# Editing a minibinder against a Pedobacter response regulator

The target is a response regulator from Pedobacter.

Target sequence: MPKHISSTPKIFILDDDHDILNSLTELFKSENFRVSSATDACNLYERLDEFGPDLLLLDVVLKVDNGNRICEELKADSRYSHIPIILMSAIYNFHRQTSSSPVFADDYIDKPFSNDEILEKVLTLLRQD

Starting binder: SSEEELYELLFRYARDSYERAKDLDPKLARDIVDAFIMFVERNKKTYSPEALMYELSKIYNFFKEEIERLREKLRAAQ

Computed backbone of the complex, before any changes:
């Protein structure tokens, strides 16, 4: 098996907003990513094991879940701690304005965001990998 | 009206979240109020009052959980 084959990057997107999921799926597929997505964290670990993503886009404010808590759990688990996580937040600039409850994601982006903004952040983290 | 209901909900959620956080972290309590207000003001021309009320309920539950998470961490440190 070739050591340095150019593999198609895989991105997993967790957001309860179907319009956001559809828009992001179209964007990343057009950029030659494999995309898997979910609207909730039901069976998240099983989905991550099956898909094997190179990066996770995770909505902070979910209908029945908390993206900060999910991020903490994934980073604390040696099976998943290597996966870069970008937190997507409808709460403008909140992560930058408070240190009371820090979450150690790899990057953050405030909603609404442009395709260029999210694509740049994803590509930057994948280059650092 | 739906707009009146939106601002009543905004006000109630912001006040309740402030009261839950103020004795724990007064800066966080103020930041939470600002976050509620900013969310509605940035989105009121794009989204219906009903859609904003739905999102406000999610933001409210998120802050309740974050305040409890902080409280648990401080309790464990003592």
């Amino acid at each position: 098996m070739p050591k340095h084959i150019s593999s198609t990057p895989k991105i997993f997107i967790l957001d309860d907003d179907h319009d956001i999921l559809n828009s992001l799926t179209e964007l990343f597929k057009s950029e030659n990513f494999r995309v898997s997505s979910a609207t909730d964290a039901c069976n998240l670990y099983e989905r991550l094991d099956e898909f094997g993503p190179d990066l996770l886009l995770l909505d902070v404010v979910l209908k029945v879940d908390n993206g900060n808590r999910i991020c903490e759990e994934l980073k604390a688990d040696s099976r998943y701690s290597h996966i870069p996580i970008i937190l997507m937040s409808a709460i403008y600039n909140f992560h930058r304005q408070t240190s009371s409850s820090p979450v150690f994601a790899d990057d953050y982006i405030d909603k609404p965001f442009s395709n260029d903004e999210i694509l740049e952040k994803v590509l930057t983290l994948l280059r650092q990998d | 009206s739906s707009e009146e209901e939106l601002y009543e909900l905004l006000f109630r959620y912001a006040r309740d979240s402030y009261e839950r956080a103020k004795d724990l972290d007064p800066k966080l309590a103020r930041d939470i109020v600002d976050a509620f207000i900013m969310f509605v003001e940035r989105n009121k021309k794009t989204y219906s009052p009903e859609a904003l009320m739905y999102e406000l309920s999610k933001i409210y539950n998120f802050f309740k959980e974050e305040i409890e998470r902080l409280r648990e961490k401080l309790r464990a440190a003592q």

Every structure and binding outcome here is a computed prediction, with no experimental measurement behind it.

## Candidate 1

Problem: Would the binder edits R15G+L24V+K73R disrupt binding to the target?

Solution: No, predicted binding improves, making this the current lead. Binder positions 15 and 24 have no lasting target contact before or after, and arginine at 73 keeps lysine's salt bridge to target E72. The contacts do not explain the gain.

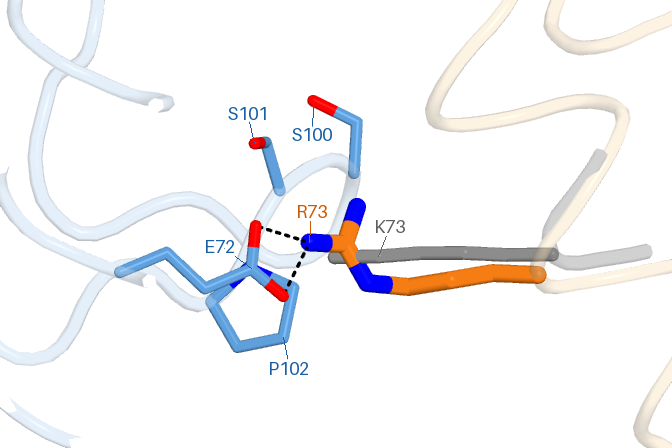
K73R near target E72, S101 and P102, with the old side chain gray, the new one orange and target residues blue. Each close-up shows one of several predicted models, with close polar atoms joined by dashes; the text follows the consensus of the predictions, so the two can differ.

## Candidate 2

Problem: Does R69A+L70A+R73M undermine what the current lead does well?

Solution: Yes, predicted binding weakens, and the edits are dropped. Binder R69 and R73 lose their salt bridges to target E72, R69 loses its hydrogen bond to target S101, and position 70 no longer grazes target S100. Removing positive charge opposite a glutamate is a plausible cause.

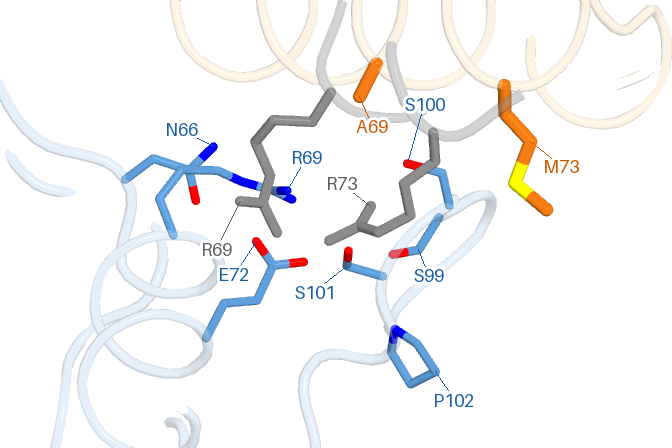
R69A and R73M near target R69, E72 and S101.

## Candidate 3

Problem: Is K58P enhancing, neutral or detrimental for affinity?

Solution: Detrimental, by prediction, so K58 stays. This lysine in the binder's third helix forms a salt bridge with target D16 and lies against target V61 and K63. Proline keeps only the K63 contact. The lost charge pairing probably matters, and proline may also strain the helix.

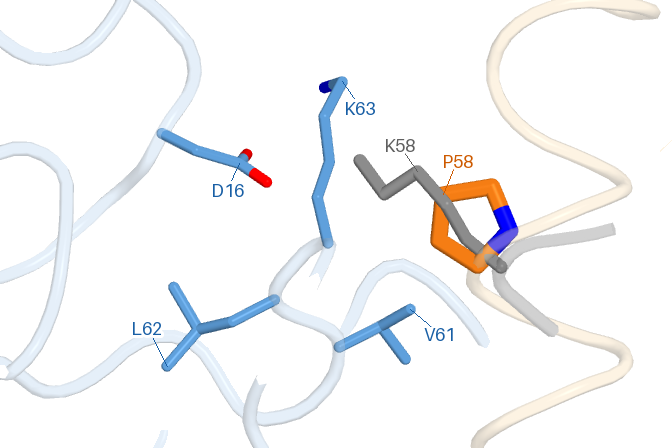
K58P near target D16, V61 and K63.

## Candidate 4

Problem: Would F62L disrupt binding?

Solution: Yes, severely in the prediction, so it is discarded. Binder F62, also in the third helix, covers target V60, V61, N66, N68 and I91. With leucine, the binder has no reliable modelled position. Hydrophobic character alone is evidently not enough here.

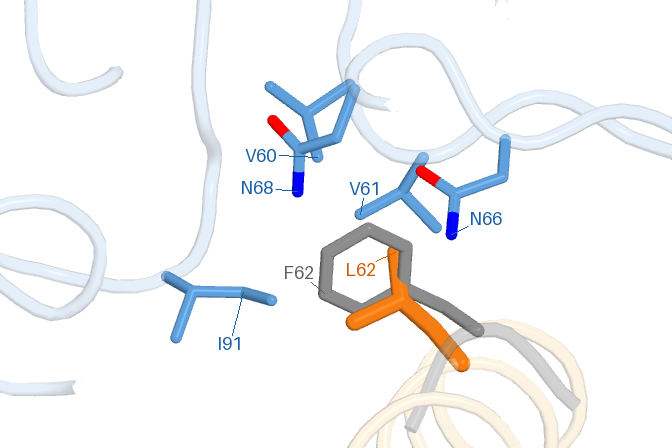
F62L near target V60, V61, N66, N68 and I91.

## Candidate 5

Problem: Does I32L+F39V+R42Q undermine the current lead?

Solution: Yes, predicted binding falls sharply, and the lead stands. In the binder's second helix, I32 and F39 brush target F94 and A90, while R42 rests against target Y92. The variant cannot be placed with confidence. Shorter side chains at 39 and 42 may leave this surface uncovered, but no edit is tested alone.

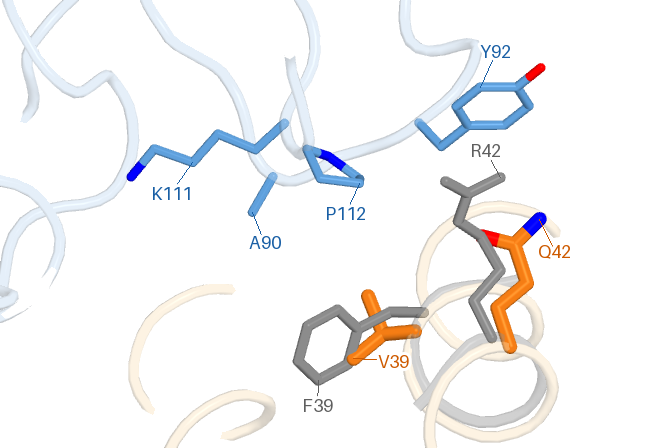
R42Q and F39V, overlaid on the earlier pose, near target A90 and Y92.

## Candidate 6

Problem: How should the effect of E65D on affinity be classified?

Solution: As enhancing in the model, and it becomes the current lead. The binder's glutamate touches target N66 and forms a salt bridge with target R69. Aspartate keeps that bridge, sits against the arginine and hydrogen-bonds to N66. Binder E72 also gains a bridge to target R69, and binder R69 and R73 bond to the target backbone at S101 and P102. The shorter acid seems to let this polar region fit more closely.

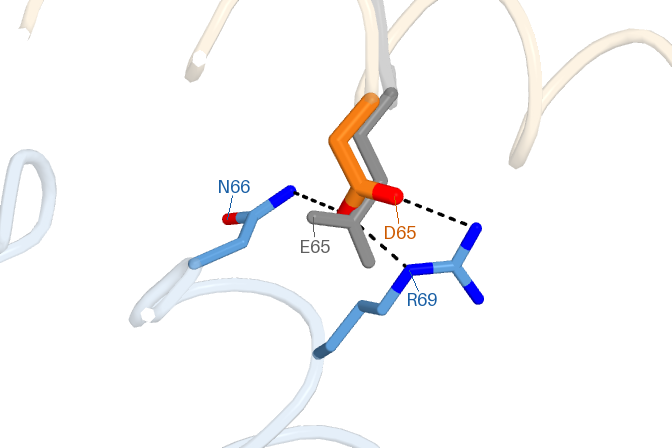
E65D near target N66 and R69.

## Candidate 7

Problem: Would F62E+R69V+L70T disrupt binding?

Solution: Yes, the predicted loss is large, and the edits are dropped. No dependable pose emerges. Glutamate puts a charge where binder F62 meets hydrophobic target V60, V61, I91 and F94, while valine cannot reproduce binder R69's bonds to target E72 and S101. Either could be costly; binder L70 has no stable contact to lose.

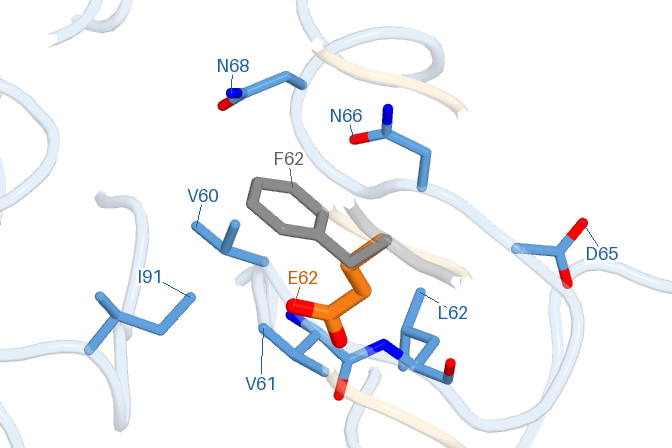
F62E, overlaid on the earlier pose, near target V60, V61, N66 and I91.

## Candidate 8

Problem: Does A35E+M38F+F62L+D65P undermine the current lead?

Solution: Yes, heavily by prediction, so none is kept. Binder A35 grazes target I91, M38 touches target Y92, and D65 bonds to target N66 and R69. The variant's placement is uncertain. F62L has already fared badly alone, and proline removes the acid at 65 and may distort the helix, but the effects cannot be separated.

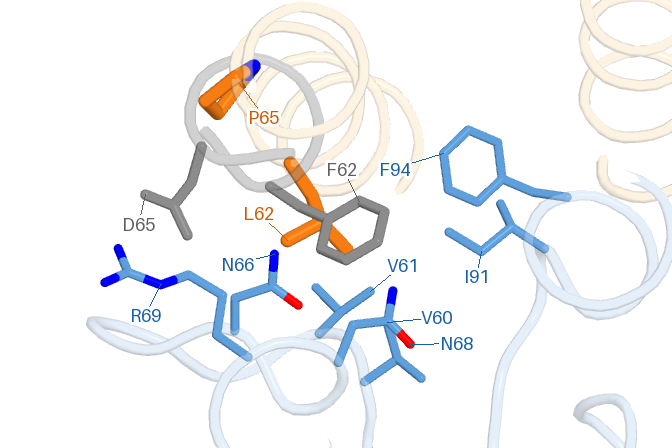
F62L and D65P near target V61, N66, R69 and I91.

## Candidate 9

Problem: Is E5A+Y13L+K64L+L70K enhancing, neutral or detrimental?

Solution: Predicted to be enhancing, it becomes the current lead. Binder positions 5, 13 and 64 make no persistent target contact either way. Lysine at 70 donates a hydrogen bond to the backbone of target S99, which leucine's side chain cannot do. Binder F39 and I59 also settle against target A90 and I91, though binder R69 loses a bond to target S101. The new lysine may help, but the credit belongs to the set.

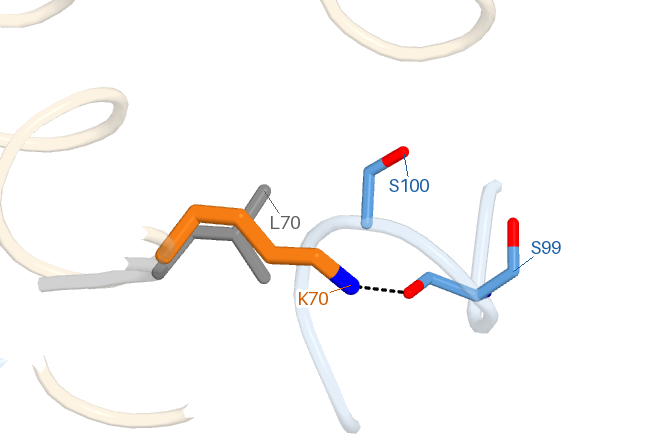
L70K near target S99 and S100.

## Candidate 10

Problem: Would D31Q+A35T+K70Q disrupt binding?

Solution: No, predicted binding looks undisturbed, and without a gain the lead stays. Binder Q31 adds a backbone hydrogen bond to its contact with target Q97, and T35 meets target I91 and F94 more fully than alanine. Binder Q70 trades the bond to target S99 for contacts with S100 and S101, while binder F39 leaves target A90. Gains and losses appear to cancel.

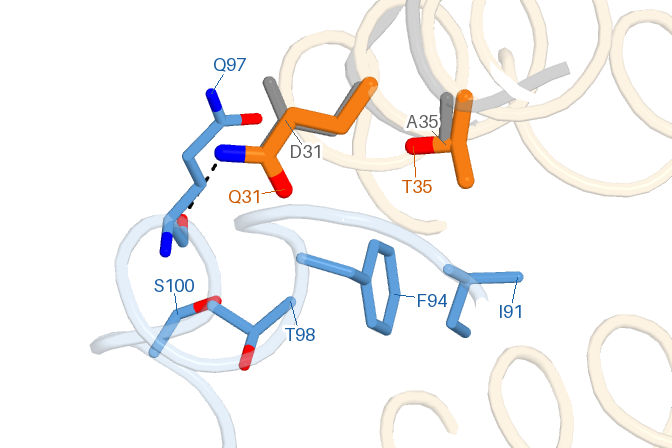
D31Q and A35T near target I91, F94 and Q97.

## Candidate 11

Problem: Does D25H+R30N+F62V undermine the current lead?

Solution: No, it builds on it in the prediction and takes over as lead. Histidine at binder loop position 25 rests on target S99, which aspartate only grazes, and position 30 still has no stable contact. Binder V62 keeps target V61 and N66 but gives up V60, I91 and F94. Meanwhile, binder D31 bonds to target S99, and binder K58 and I59 reach target K63 and V61. The binder may be seated slightly differently, though the contacts do not explain why valine is accepted in this set when leucine was not earlier.

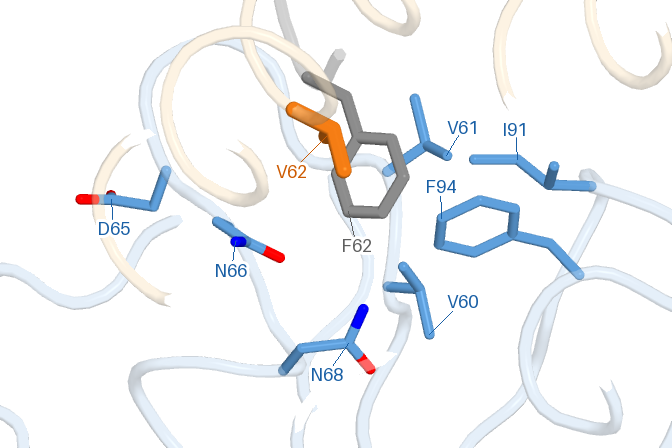
F62V near target V60, V61, N66, I91 and F94.

## Candidate 12

Problem: How should the effect of S2G+L28W+R69Y on affinity be classified?

Solution: As strongly detrimental in the model, so it is set aside. Binder position 2 makes no lasting contact. W28 touches target Q97 in place of leucine's F94 and S99, and binder K27, D31 and I32 also lose contacts with S99 or F94. Binder Y69 lies along target R69, E72, S101 and P102, but its link to E72 is a hydrogen bond instead of a salt bridge. A displaced second helix and the lost charge may both contribute.

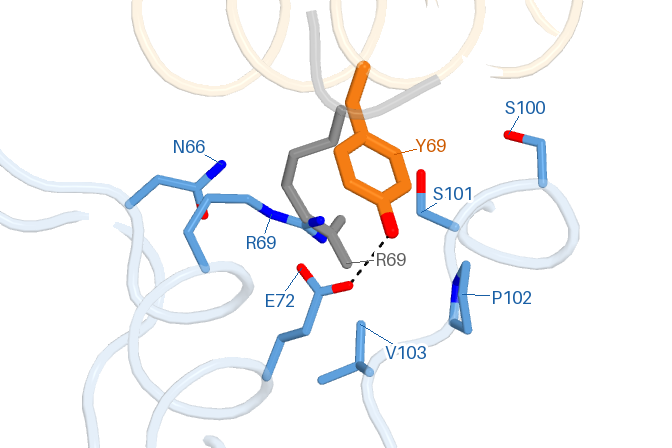
R69Y near target R69, E72, S101 and P102.

## Candidate 13

Problem: Would H25N+D31H+D65H disrupt binding?

Solution: Yes, predicted binding is far poorer, and the lead holds. The model finds no trustworthy arrangement. Binder H25 and D31 both engage target S99, with D31 also touching target Q97. Histidine at 65 cannot supply the negative charge that pairs with target R69, a likely but unisolated cause.

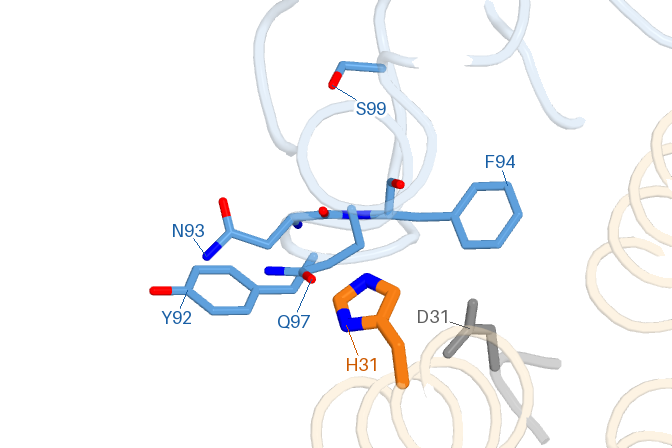
D31H near target F94, Q97 and S99.

## Candidate 14

Problem: Does A35Y+I59V+R73Q undermine the current lead?

Solution: Yes, by a wide predicted margin, so the edits are dropped. The variant has no convincing pose. Tyrosine may be too large where binder A35 skims target I91 and F94. The other edits shorten side chains that reach the target: binder I59 at V61 and I91, and binder R73 at S101 and P102.

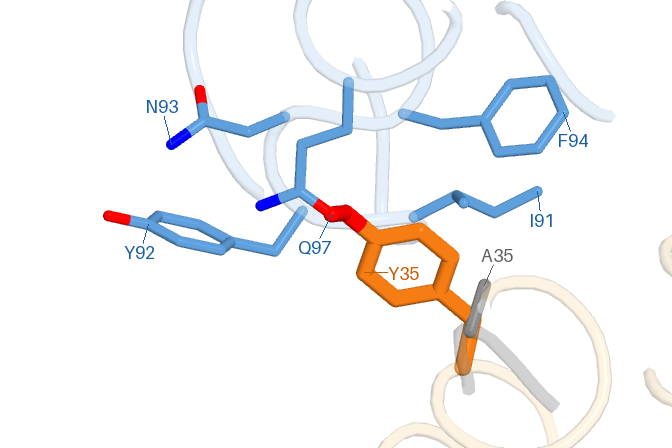
A35Y near target I91, Y92 and F94.

## Candidate 15

Problem: Is V62Y enhancing, neutral or detrimental?

Solution: Predicted to be strongly detrimental, so V62 stays. Tyrosine extends valine's contacts with target V61 and N66 to V60, I91 and F94, and hydrogen-bonds to target N68. Yet binder H25, K27 and L28 all lose touch with target S99. Phenylalanine served in earlier leads, so the ring alone is an unlikely explanation; in this design, tyrosine's local gains seem to come at the expense of fit elsewhere.

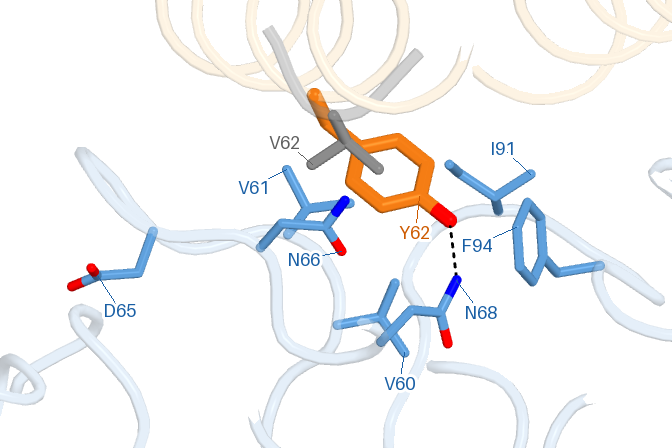
V62Y near target V61, N66, N68, I91 and F94.

## Candidate 16

Problem: Would K27H+N61V+D65S+R73F disrupt binding?

Solution: Yes, greatly in the prediction, and none is carried forward. Where the variant sits is unresolved. In the lead, binder K27 touches target S99, N61 brushes target K63, and R73 lies along target S101 and P102. Serine at 65 cannot form aspartate's salt bridge with target R69, though any of the edits could contribute.

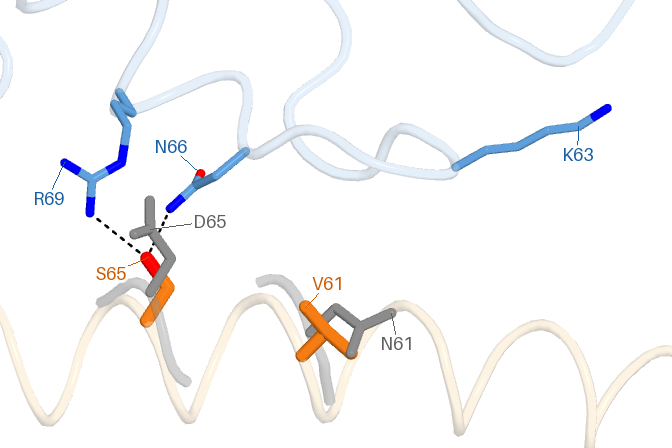
D65S and N61V near target K63, N66 and R69.

## Candidate 17

Problem: Does Y54E+E66P+R69Y undermine the current lead?

Solution: Yes, predicted binding drops steeply, and the lead is unchanged. No credible complex results. Binder Y54 only grazes target K63, but binder E66 hydrogen-bonds to target N66 and N68. Proline cannot make those bonds and may bend the helix, while tyrosine at 69 again removes the charge facing target E72.

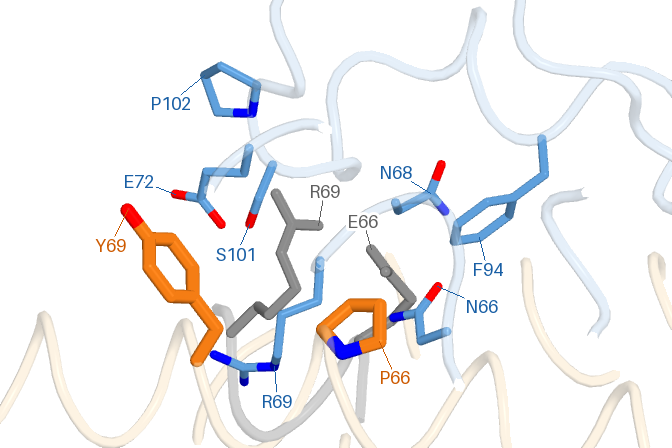
R69Y and E66P, overlaid on the earlier pose, near target N66, N68 and E72.

## Candidate 18

Problem: How should the effect of K27M+F39M+R42Q+I59F on affinity be classified?

Solution: As strongly detrimental by prediction, so the edits are discarded. The model cannot settle on a reliable pose. Binder K27, F39 and R42 touch target S99, A90 and Y92 respectively, and binder I59 fits against target V61 and I91. Phenylalanine may crowd that last site, but no single cause is established.

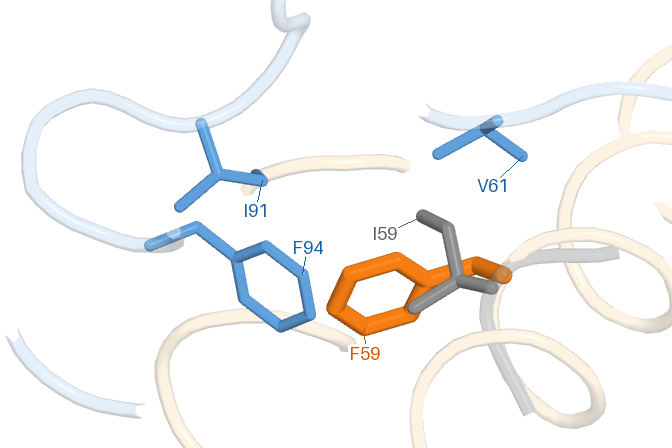
I59F near target V61, I91 and F94.

## The final design

Candidate 11 is the best overall, with a confidently modelled interface and far better predicted binding than the start. It carries E5A+Y13L+R15G+L24V+D25H+R30N+F62V+K64L+E65D+L70K+K73R.

Final binder: SSEEALYELLFRLAGDSYERAKDVHPKLANDIVDAFIMFVERNKKTYSPEALMYELSKIYNVFLDEIERKRERLRAAQ

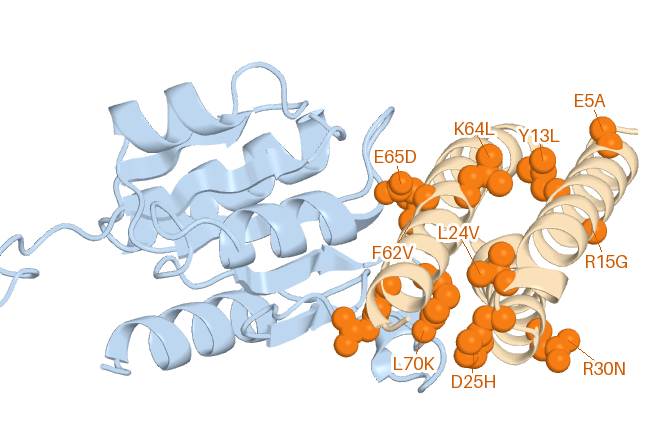
The final complex, with the target pale blue, the binder pale orange and side chains that differ from the start as orange spheres.

## What this target wants

The predictions favor hydrophobic cover for target V61, A90, I91, Y92 and F94, supplied by binder L28, I32, M38, F39, I59, V62 and F63, with R42 also resting on Y92. Binder position 62 follows no simple size rule: phenylalanine and valine both appear in leads, while leucine and tyrosine fare badly as lone edits.

Around that patch, they favor complementary charges: binder K58 for target D16, binder R69 for target E72, and an acid at binder 65, preferably aspartate, for target R69 and N66. Binder E66 hydrogen-bonds to target N66 and N68. The target loop from Q97 to P102 is met by binder H25, K27, D31, K70 and R73, largely polar side chains, with lysine or glutamine workable at 70.

The predictions disfavor removing those charges, placing proline in the third helix, and putting bulky rings at binder 28, 35 or 59, although most of this evidence comes from combined edits. They favor keeping the hydrophobic patch and the target's S99 loop engaged together over adding contacts at any one position.